# Mutating a minibinder against an RNA 2',3'-cyclic phosphodiesterase

The target was an RNA 2',3'-cyclic phosphodiesterase from Armatimonadota, or possibly one domain of it, and the binder was a 67-residue helical miniprotein.

Target sequence: MRLFLAIELEPHLADALSSLQARLQERAPDAKVRWVEPENFHLTVQFLGEVAESTLPGVIEACEFLVPPRADFRVGLTGASYFPKKGPLKTLWVGLSEGSEEWKLLVESVEPWMTPLGAPKHGGLVPHITLGRVKEESESLRSALAAEALTECGVQWARRLTLIESFLGPEGATYDTRGTWSFKPNF

Starting binder: EASPFEKYIKELFRKAFKSGSKKTAIKSLIKFYRSQGYKISEEQAAVMYRIYFRMFKKEFEEEEKNQ

Modelled complex:
Amino acid sequence: MRLFLAIELEPHLADALSSLQARLQERAPDAKVRWVEPENFHLTVQFLGEVAESTLPGVIEACEFLVPPRADFRVGLTGASYFPKKGPLKTLWVGLSEGSEEWKLLVESVEPWMTPLGAPKHGGLVPHITLGRVKEESESLRSALAAEALTECGVQWARRLTLIESFLGPEGATYDTRGTWSFKPNF
Amino acid sequence: EASPFEKYIKELFRKAFKSGSKKTAIKSLIKFYRSQGYKISEEQAAVMYRIYFRMFKKEFEEEEKNQ
């Protein structure tokens, strides 16, 4: 089973990112992008990759211990960006204007629990939310990204960590929730 | 392809399974995690040991049956 841990977006941020996707596509009609469905926007904390079903109870138990003592935090979204910085565009994304340090601390606290299960170690990753994957870029796409680079997409609280199973189907990826744990409220 | 971190941890639990020495395994776990720059308490290490030992135990039992 294919698993990851993520913070999900609230509807108002999902709507803001959906509107951003629409503006990028409108400004870049010659580009071909596989846009992420708005219900699938997430801020990844840990990829687990392909794991045996027998591993799932241990992952759940680790999250049950790990998550509740941690404080919730604010997440603010930046405007459009892309990977890689050099060469053909592959991934379109938004980063964090707020909450990057808290996100890094969360990643660092989770990683040692998941690494023995075959999860990859994080190596200086930038926190981001994927907007889409570029199939065919254009000069207009690069101009559209530059025009949206400073767009403010909003703020939410990160209140829960969610364990998600992903399925690759003929019509794209689908997600199933395998567990959800609440952070401690930070008044 | 398993990382050096992953291989070391699994081998640590394999030794604990063969020897039955929980206390030595927890001490080695703490020492290794701290050497990798992770902050880990004795309580966290004991919980990690319980979870991972249970998860790996079934695999190690199957390996012994096939030898």

The site had two main parts. One was a helical stretch of the target bearing Thr55, Gly58, Glu61, Ala62 and Phe65. The other ran from Glu108 through Glu111, Pro112, Trp113, Thr115, Pro116 and Leu117 into a loop with Gly118, Ala119 and Lys121. The binder's third helix spanned both parts, while its first two helices met the second.

All structures and binding effects here were predicted from computer models, not measured. Each design was made from, and compared with, the best so far, called the working design. Mutations always refer to the binder.

## Design 1: E1N

E1N was predicted to be neutral. Neither Glu1 nor Asn1, at the tip of the binder's opening loop, kept a lasting hold on the target, so removing the charge probably had little to affect. The starting sequence remained the working design.

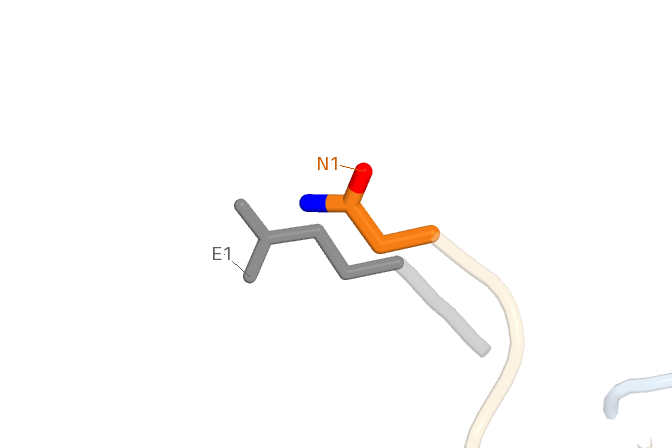
E1N, with no target residue near enough to draw; close-ups show old side chains in gray, new ones in orange and target residues in blue. These views use one predicted model apiece and draw its polar contacts as dashes; the text counts only contacts that most of the models share.

## Design 2: Y38W/Q44L/V47I

Y38W/Q44L/V47I ranked far lower and was discarded. The binder's loop residue Tyr38 had hydrogen-bonded to the target's Glu111 and rested on Pro112, while Gln44 and Val47 in helix 3 had covered the target's Phe65 and Trp113. The mutant could not be placed reliably, so its contacts were unknown. Losing the tyrosine hydroxyl or crowding the aromatic patch might have contributed.

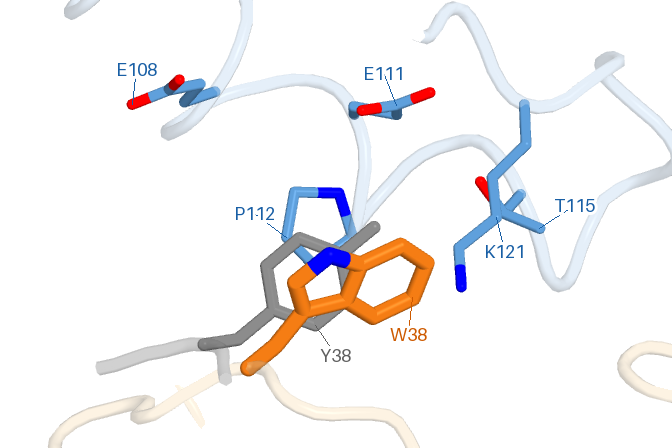
Y38W beside the target's Glu108, Glu111, Pro112, Thr115 and Lys121.

## Design 3: F5Y/E6N/I51F

F5Y/E6N/I51F was predicted to bind more weakly and was dropped. In helix 1, Tyr5 lost the contact Phe5 had made with the target's Thr115 and Pro116, and Asn6 stayed as peripheral as Glu6. In helix 3, Phe51 reached the target's Trp113 but left Gly58. The binder's Gln44 also lost the target's Phe65 and Trp113, and its Met55 lost Thr55, suggesting that the larger ring may have disturbed the helix's seating.

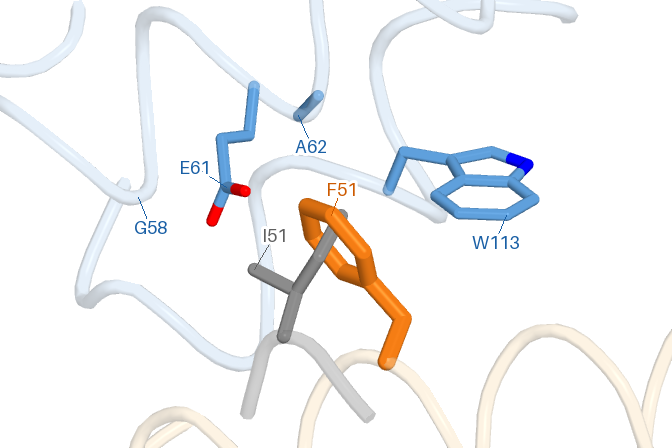
I51F with the target's Gly58, Glu61, Ala62 and Trp113.

## Design 4: Y52F

Y52F was predicted to bind more tightly and became the working design. In helix 3, Tyr52 had lain against the target's Trp113, Pro116 and Leu117 and hydrogen-bonded to the Trp113 backbone. Phe52 kept the nonpolar contacts without that bond. Burying a hydroxyl means stripping away its water, and in this greasy spot the hydrogen bond may not have repaid the cost.

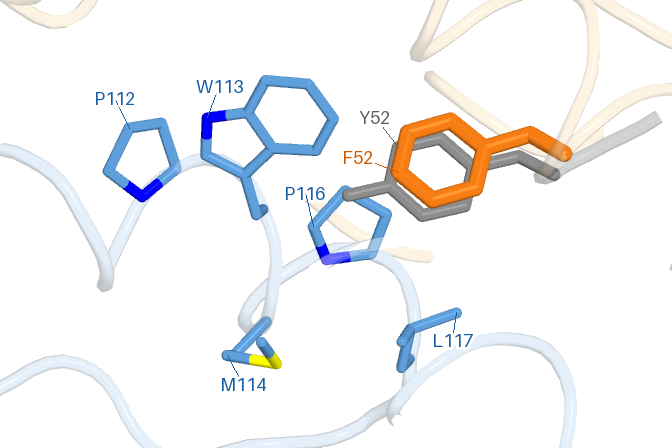
Y52F among the target's Pro112, Trp113, Met114, Pro116 and Leu117.

## Design 5: F5M/E6Q/Q44D

F5M/E6Q/Q44D came out ahead in the prediction and was carried forward. Where the binder's Glu6 had only grazed the target, Gln6 hydrogen-bonded to the backbone of Thr115, Gly118 and Ala119. An amide can donate hydrogen bonds, which a charged carboxylate cannot. Met5 kept the target's Thr115 but lost Pro116, and Asp44 kept Trp113 but lost Phe65. The new bonds were a plausible source of the gain, though no mutation was tested alone.

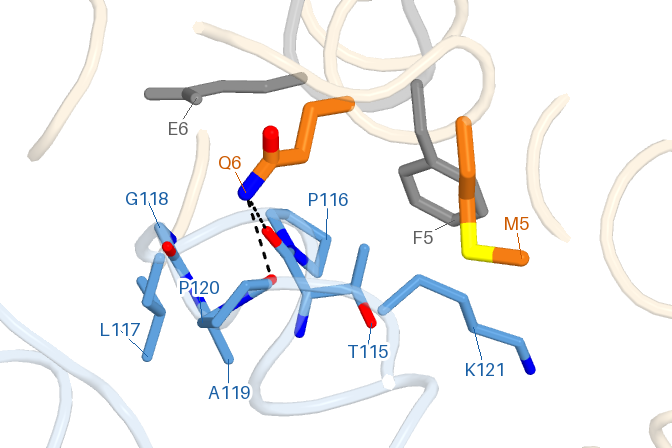
E6Q and F5M along the target's segment from Thr115 to Lys121.

## Design 6: F56W

F56W made no appreciable difference to the prediction and was not kept. Late in helix 3, Trp56 settled against the target's Pro116, which Phe56 had only brushed. Meanwhile the binder's Gln6 lost its bond to the target's Ala119 backbone, so a gain and a loss may have cancelled.

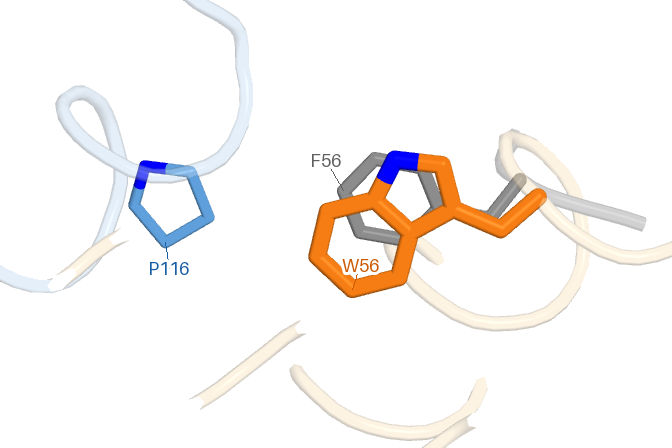
F56W next to the target's Pro116.

## Design 7: Q6E/R34K/D44Q/F52Y

Q6E/R34K/D44Q/F52Y was expected to hurt binding and was set aside. Glu6 gave up the backbone bonds of Gln6, Gln44 regained the target's Phe65, and Tyr52 restored the bond to the target's Trp113 backbone. Position 34 in helix 2 stayed clear of the target. All but R34K were reversions, and the result agreed with designs 4 and 5: recovering a contact did not guarantee a better prediction.

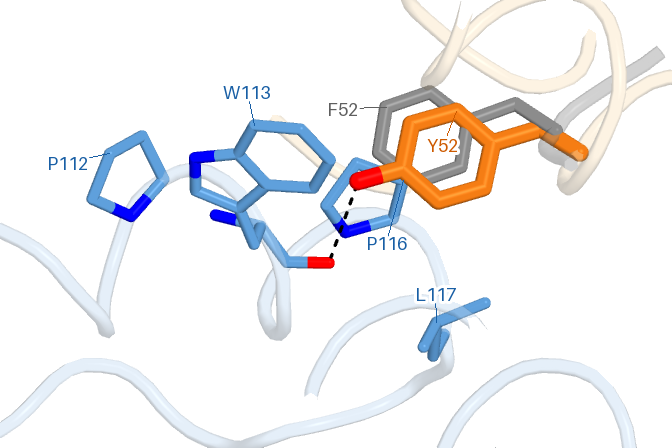
F52Y with the target's Pro112, Trp113, Pro116 and Leu117.

## Design 8: I51L/F52Y/F56W

I51L/F52Y/F56W fell far behind in the prediction and was rejected. Leu51 lost the target's Gly58, Tyr52 left Trp113 and bonded to the Pro112 backbone, and Trp56 leaned on Pro116. The binder's Gln6 traded its bonds to the target's Thr115 and Ala119 for one to Pro116. Since F56W alone had been neutral, suspicion fell on the returning hydroxyl and the different branching of leucine.

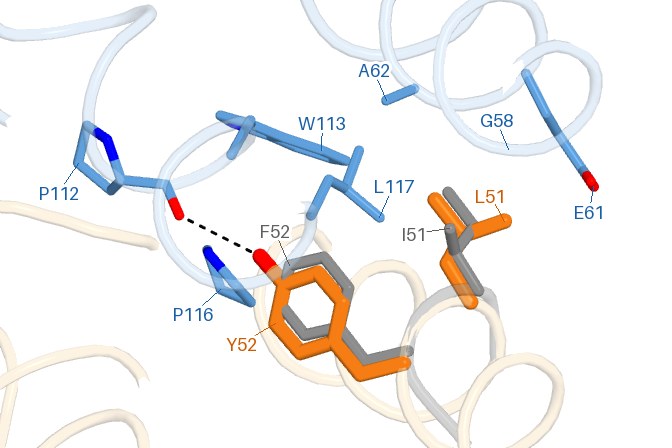
F52Y and I51L with the target's Gly58, Glu61, Ala62, Pro112, Trp113, Pro116 and Leu117.

## Design 9: D44L/M48E/R50K

D44L/M48E/R50K was predicted to be deleterious, leaving the working design unchanged. The binder adopted a different pose. Met48 had covered the target's Pro112 and Trp113, whereas Glu48 formed a salt bridge with Arg70 and a hydrogen bond to Trp113. Leu44 picked up the target's Pro112, but Lys50 did not preserve Arg50's salt bridge with the target's Glu61. The new contacts apparently failed to compensate for the old arrangement.

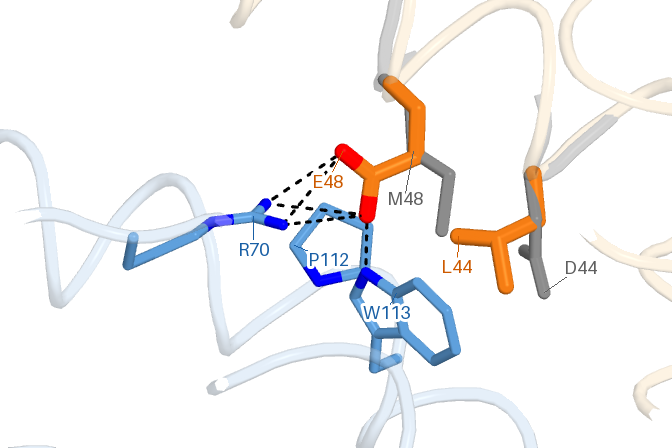
M48E and D44L near the target's Arg70, Pro112 and Trp113, with the old binder superimposed on the new pose.

## Design 10: I9L/Y33E/I40S

I9L/Y33E/I40S was predicted to bind much more weakly and was discarded. Leu9 still met the target's Pro116. In helix 2, Glu33 touched the target's Pro112 without Tyr33's backbone bond, and the loop residue Ser40 only skimmed that proline. The binder's Gln36 gained a backbone bond to the target's Lys121 and Tyr38 reached Thr115, but Met5 and Gln6 both lost Thr115. Replacing the cover over Pro112 with charged and polar groups was a likely cost.

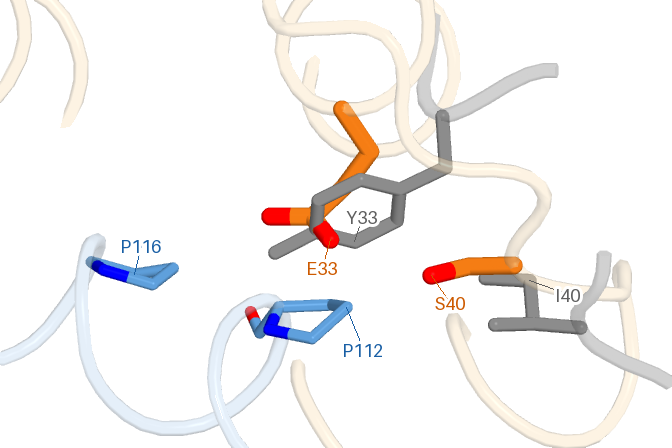
Y33E and I40S beside the target's Pro112 and Pro116.

## Design 11: S3N/E43R/M55V/F56W

S3N/E43R/M55V/F56W was predicted to be beneficial and became the working design. Asn3 in the opening loop moved against the target's Thr115, and Arg43 in helix 3 reached Phe65, which Glu43 had not. Arginine's long chain and flat charged tip suit aromatic surfaces. Val55 retained the target's Thr55 and Leu117, and Trp56 met Pro116. The binder's Gln6 again swapped bonds to the target's Thr115 and Ala119 for Pro116. Given design 6, the gain probably needed at least one mutation besides F56W.

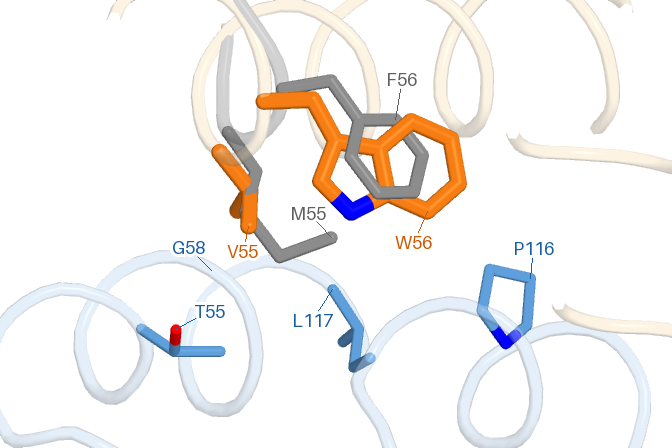
M55V and F56W with the target's Thr55, Gly58, Pro116 and Leu117.

## Design 12: Y33L/I40L/M48K

Y33L/I40L/M48K ranked far below the working design and was dropped. No trustworthy binding arrangement emerged. The binder's Tyr33 and Met48 had both lain against the target's Pro112, with Ile40 at its edge and Met48 also covering Trp113. Removing a ring and adding a charge on this nonpolar patch may both have been costly.

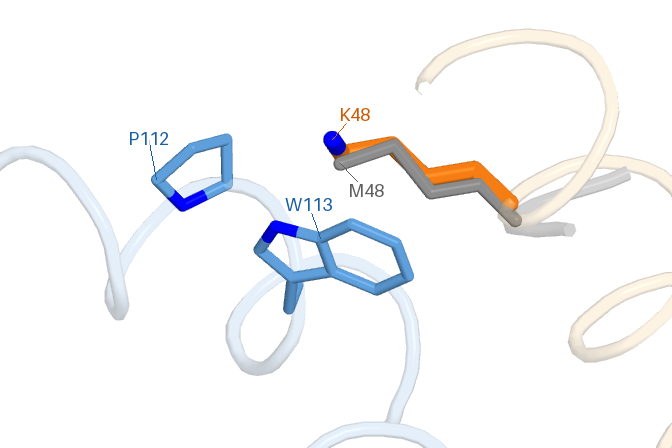
M48K by the target's Pro112 and Trp113.

## Design 13: Q6I/Y38A/I40V/R50Y

Q6I/Y38A/I40V/R50Y came out behind in the prediction and was not kept. Ile6 touched the target's Thr115 and Gly118 but could not replace Gln6's bond to the Pro116 backbone. Ala38 lost the bond to the target's Glu111, and Tyr50 lost the salt bridge with Glu61. The binder's Arg43 also left the target's Phe65. Val40's closer fit against the target's Pro112 seemed too little to offset these losses.

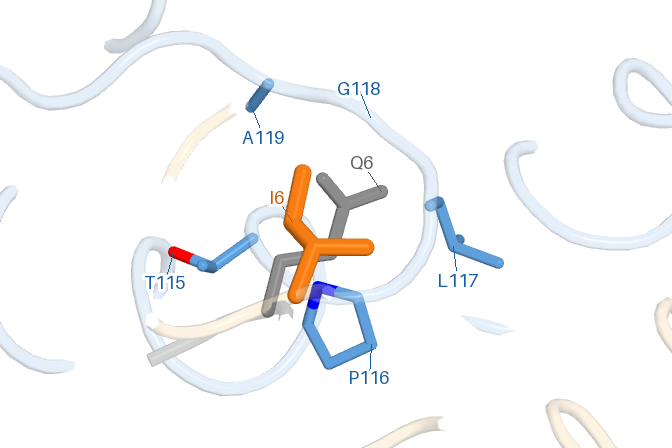
Q6I along the target's segment from Thr115 to Ala119.

## Design 14: I9T/Y38K/D44M

I9T/Y38K/D44M was expected to hurt, so the working design stood. Lys38 made a salt bridge with the target's Glu111 but lost the ring's contact with Pro112. Thr9 and Met44 kept their respective target partners, Pro116 and Trp113. The binder's Asn3 gained backbone bonds to the target's Thr115 and Ala119, while Gln6 shifted toward Gly118 and lost its Pro116 bond. A salt bridge may have been a poor trade for nonpolar cover, and the more polar Thr9 could also have contributed.

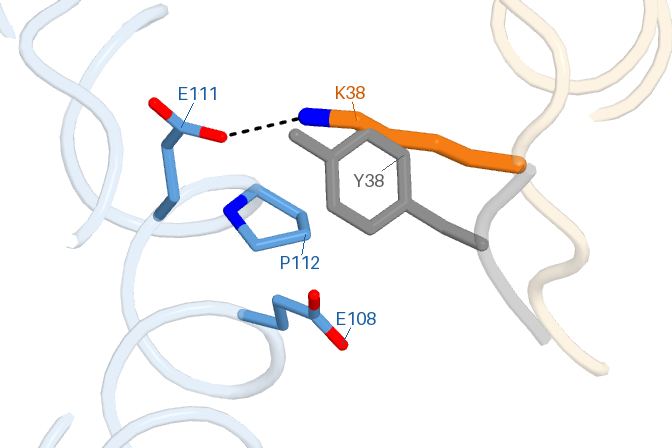
Y38K near the target's Glu108, Glu111 and Pro112.

## Design 15: Q6T/I40M/D44L/R50N

Q6T/I40M/D44L/R50N ranked lower and was set aside. Thr6 bonded to the target's Thr115 backbone instead of Pro116, Leu44 added Phe65, and Met40 drifted out of contact. Asn50, short and uncharged, lost the salt bridge with the target's Glu61, and the binder's Tyr38 sat less closely against Glu111. As in designs 9 and 13, losing Arg50 accompanied a weaker prediction, though never as the only mutation.

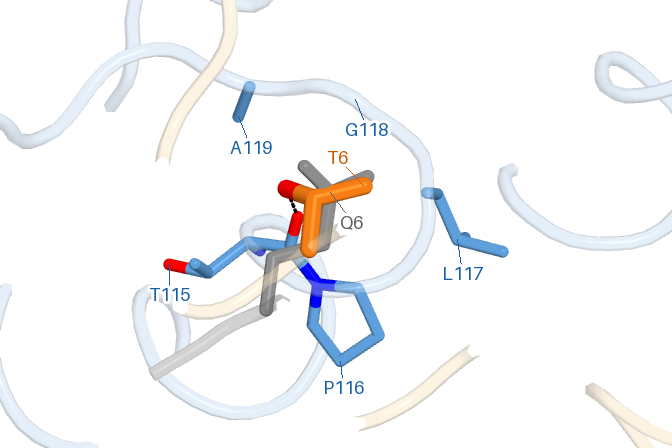
Q6T beside the target's segment from Thr115 to Ala119.

## Design 16: I9V/F32Y/Y33F

I9V/F32Y/Y33F was expected to help and became the working design. Phe33 gave up the bond to the target's Pro112 backbone but contacted both Pro112 and Pro116. Val9 kept the target's Pro116, and Tyr32 stayed outside the interface. The binder's Met5 regained the target's Pro116, and Asn3 bonded to the Thr115 and Ala119 backbone, while Gln6 lost Thr115 and its Pro116 bond. Aromatic rings stack well on proline, and the result echoed Y52F, although Y33F was not isolated.

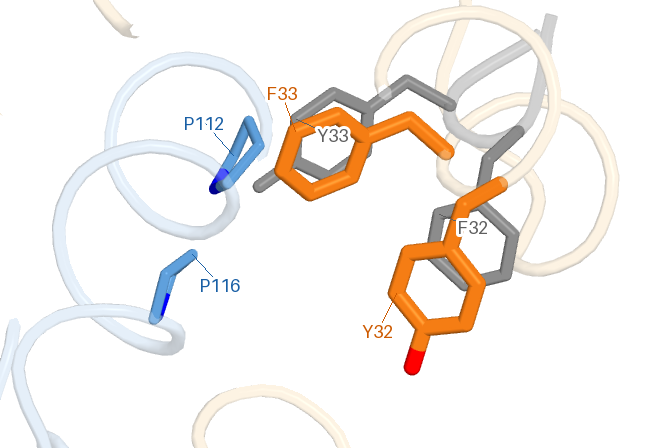
Y33F and F32Y with the target's Pro112 and Pro116.

## Design 17: Q36R/M48L/F52D

Q36R/M48L/F52D was predicted to be strongly deleterious and was rejected. The model could not settle on a placement for it. Gln36 in helix 2 had been free of the target, but Met48 and Phe52 together had covered the target's Pro112, Trp113, Pro116 and Leu117. Putting a carboxylate where even a hydroxyl was disfavored was the likeliest cause, though Leu48 may also have fitted poorly.

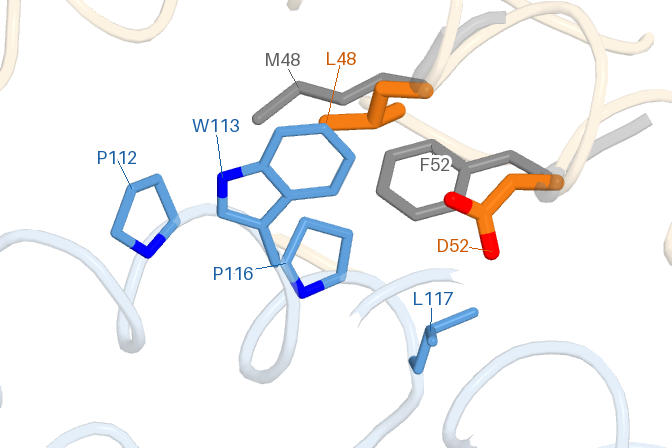
F52D and M48L near the target's Pro112, Trp113, Pro116 and Leu117, with the mutant superimposed on the earlier pose.

## The final design

Design 16 was the best overall, with a confidently modelled interface, and was predicted to bind much more tightly than the start. It carried S3N/F5M/E6Q/I9V/F32Y/Y33F/E43R/Q44D/Y52F/M55V/F56W.

Final binder: EANPMQKYVKELFRKAFKSGSKKTAIKSLIKYFRSQGYKISERDAAVMYRIFFRVWKKEFEEEEKNQ

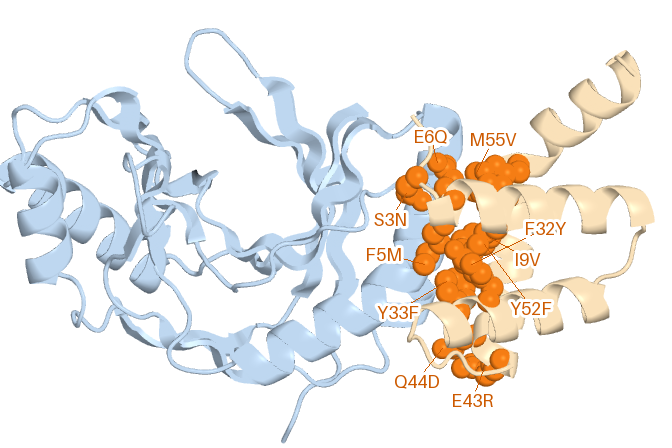
The final complex, with the target in pale blue, the binder in pale orange and side chains that differ from the start as orange spheres.

## What this target wants from a binder

The predictions favored nonpolar cover over the target's Pro112, Trp113, Pro116 and Leu117, supplied by the binder's Phe33, Met48 and Phe52, with Met5 and Val9 on Pro116. Phenylalanine over tyrosine at position 52 was the only gain traced to a single mutation. Along helix 3, they favored Ile51 against the target's Gly58 and Ala62, compact Val55 against Thr55 and Leu117, and Val47 and Arg43 against Phe65. Asp44 accompanied a gain, though its contact with the target's Trp113 did not explain why.

Around that core, the favored polar groups were the binder's Arg50 and Arg54 paired with the target's Glu61, and Tyr38 bonded to Glu111 while covering Pro112. Amides at binder positions 3 and 6 suited the target's backbone from Thr115 to Ala119, with Asn3 holding the bonds in the final model.

The predictions disfavored designs that put charges at binder positions 33, 48 or 52, restored the hydroxyl at 52, or replaced Tyr38, Arg50 or Ile51. Most of that evidence came from combined mutations, so it applied more firmly to the overall pattern than to any one residue.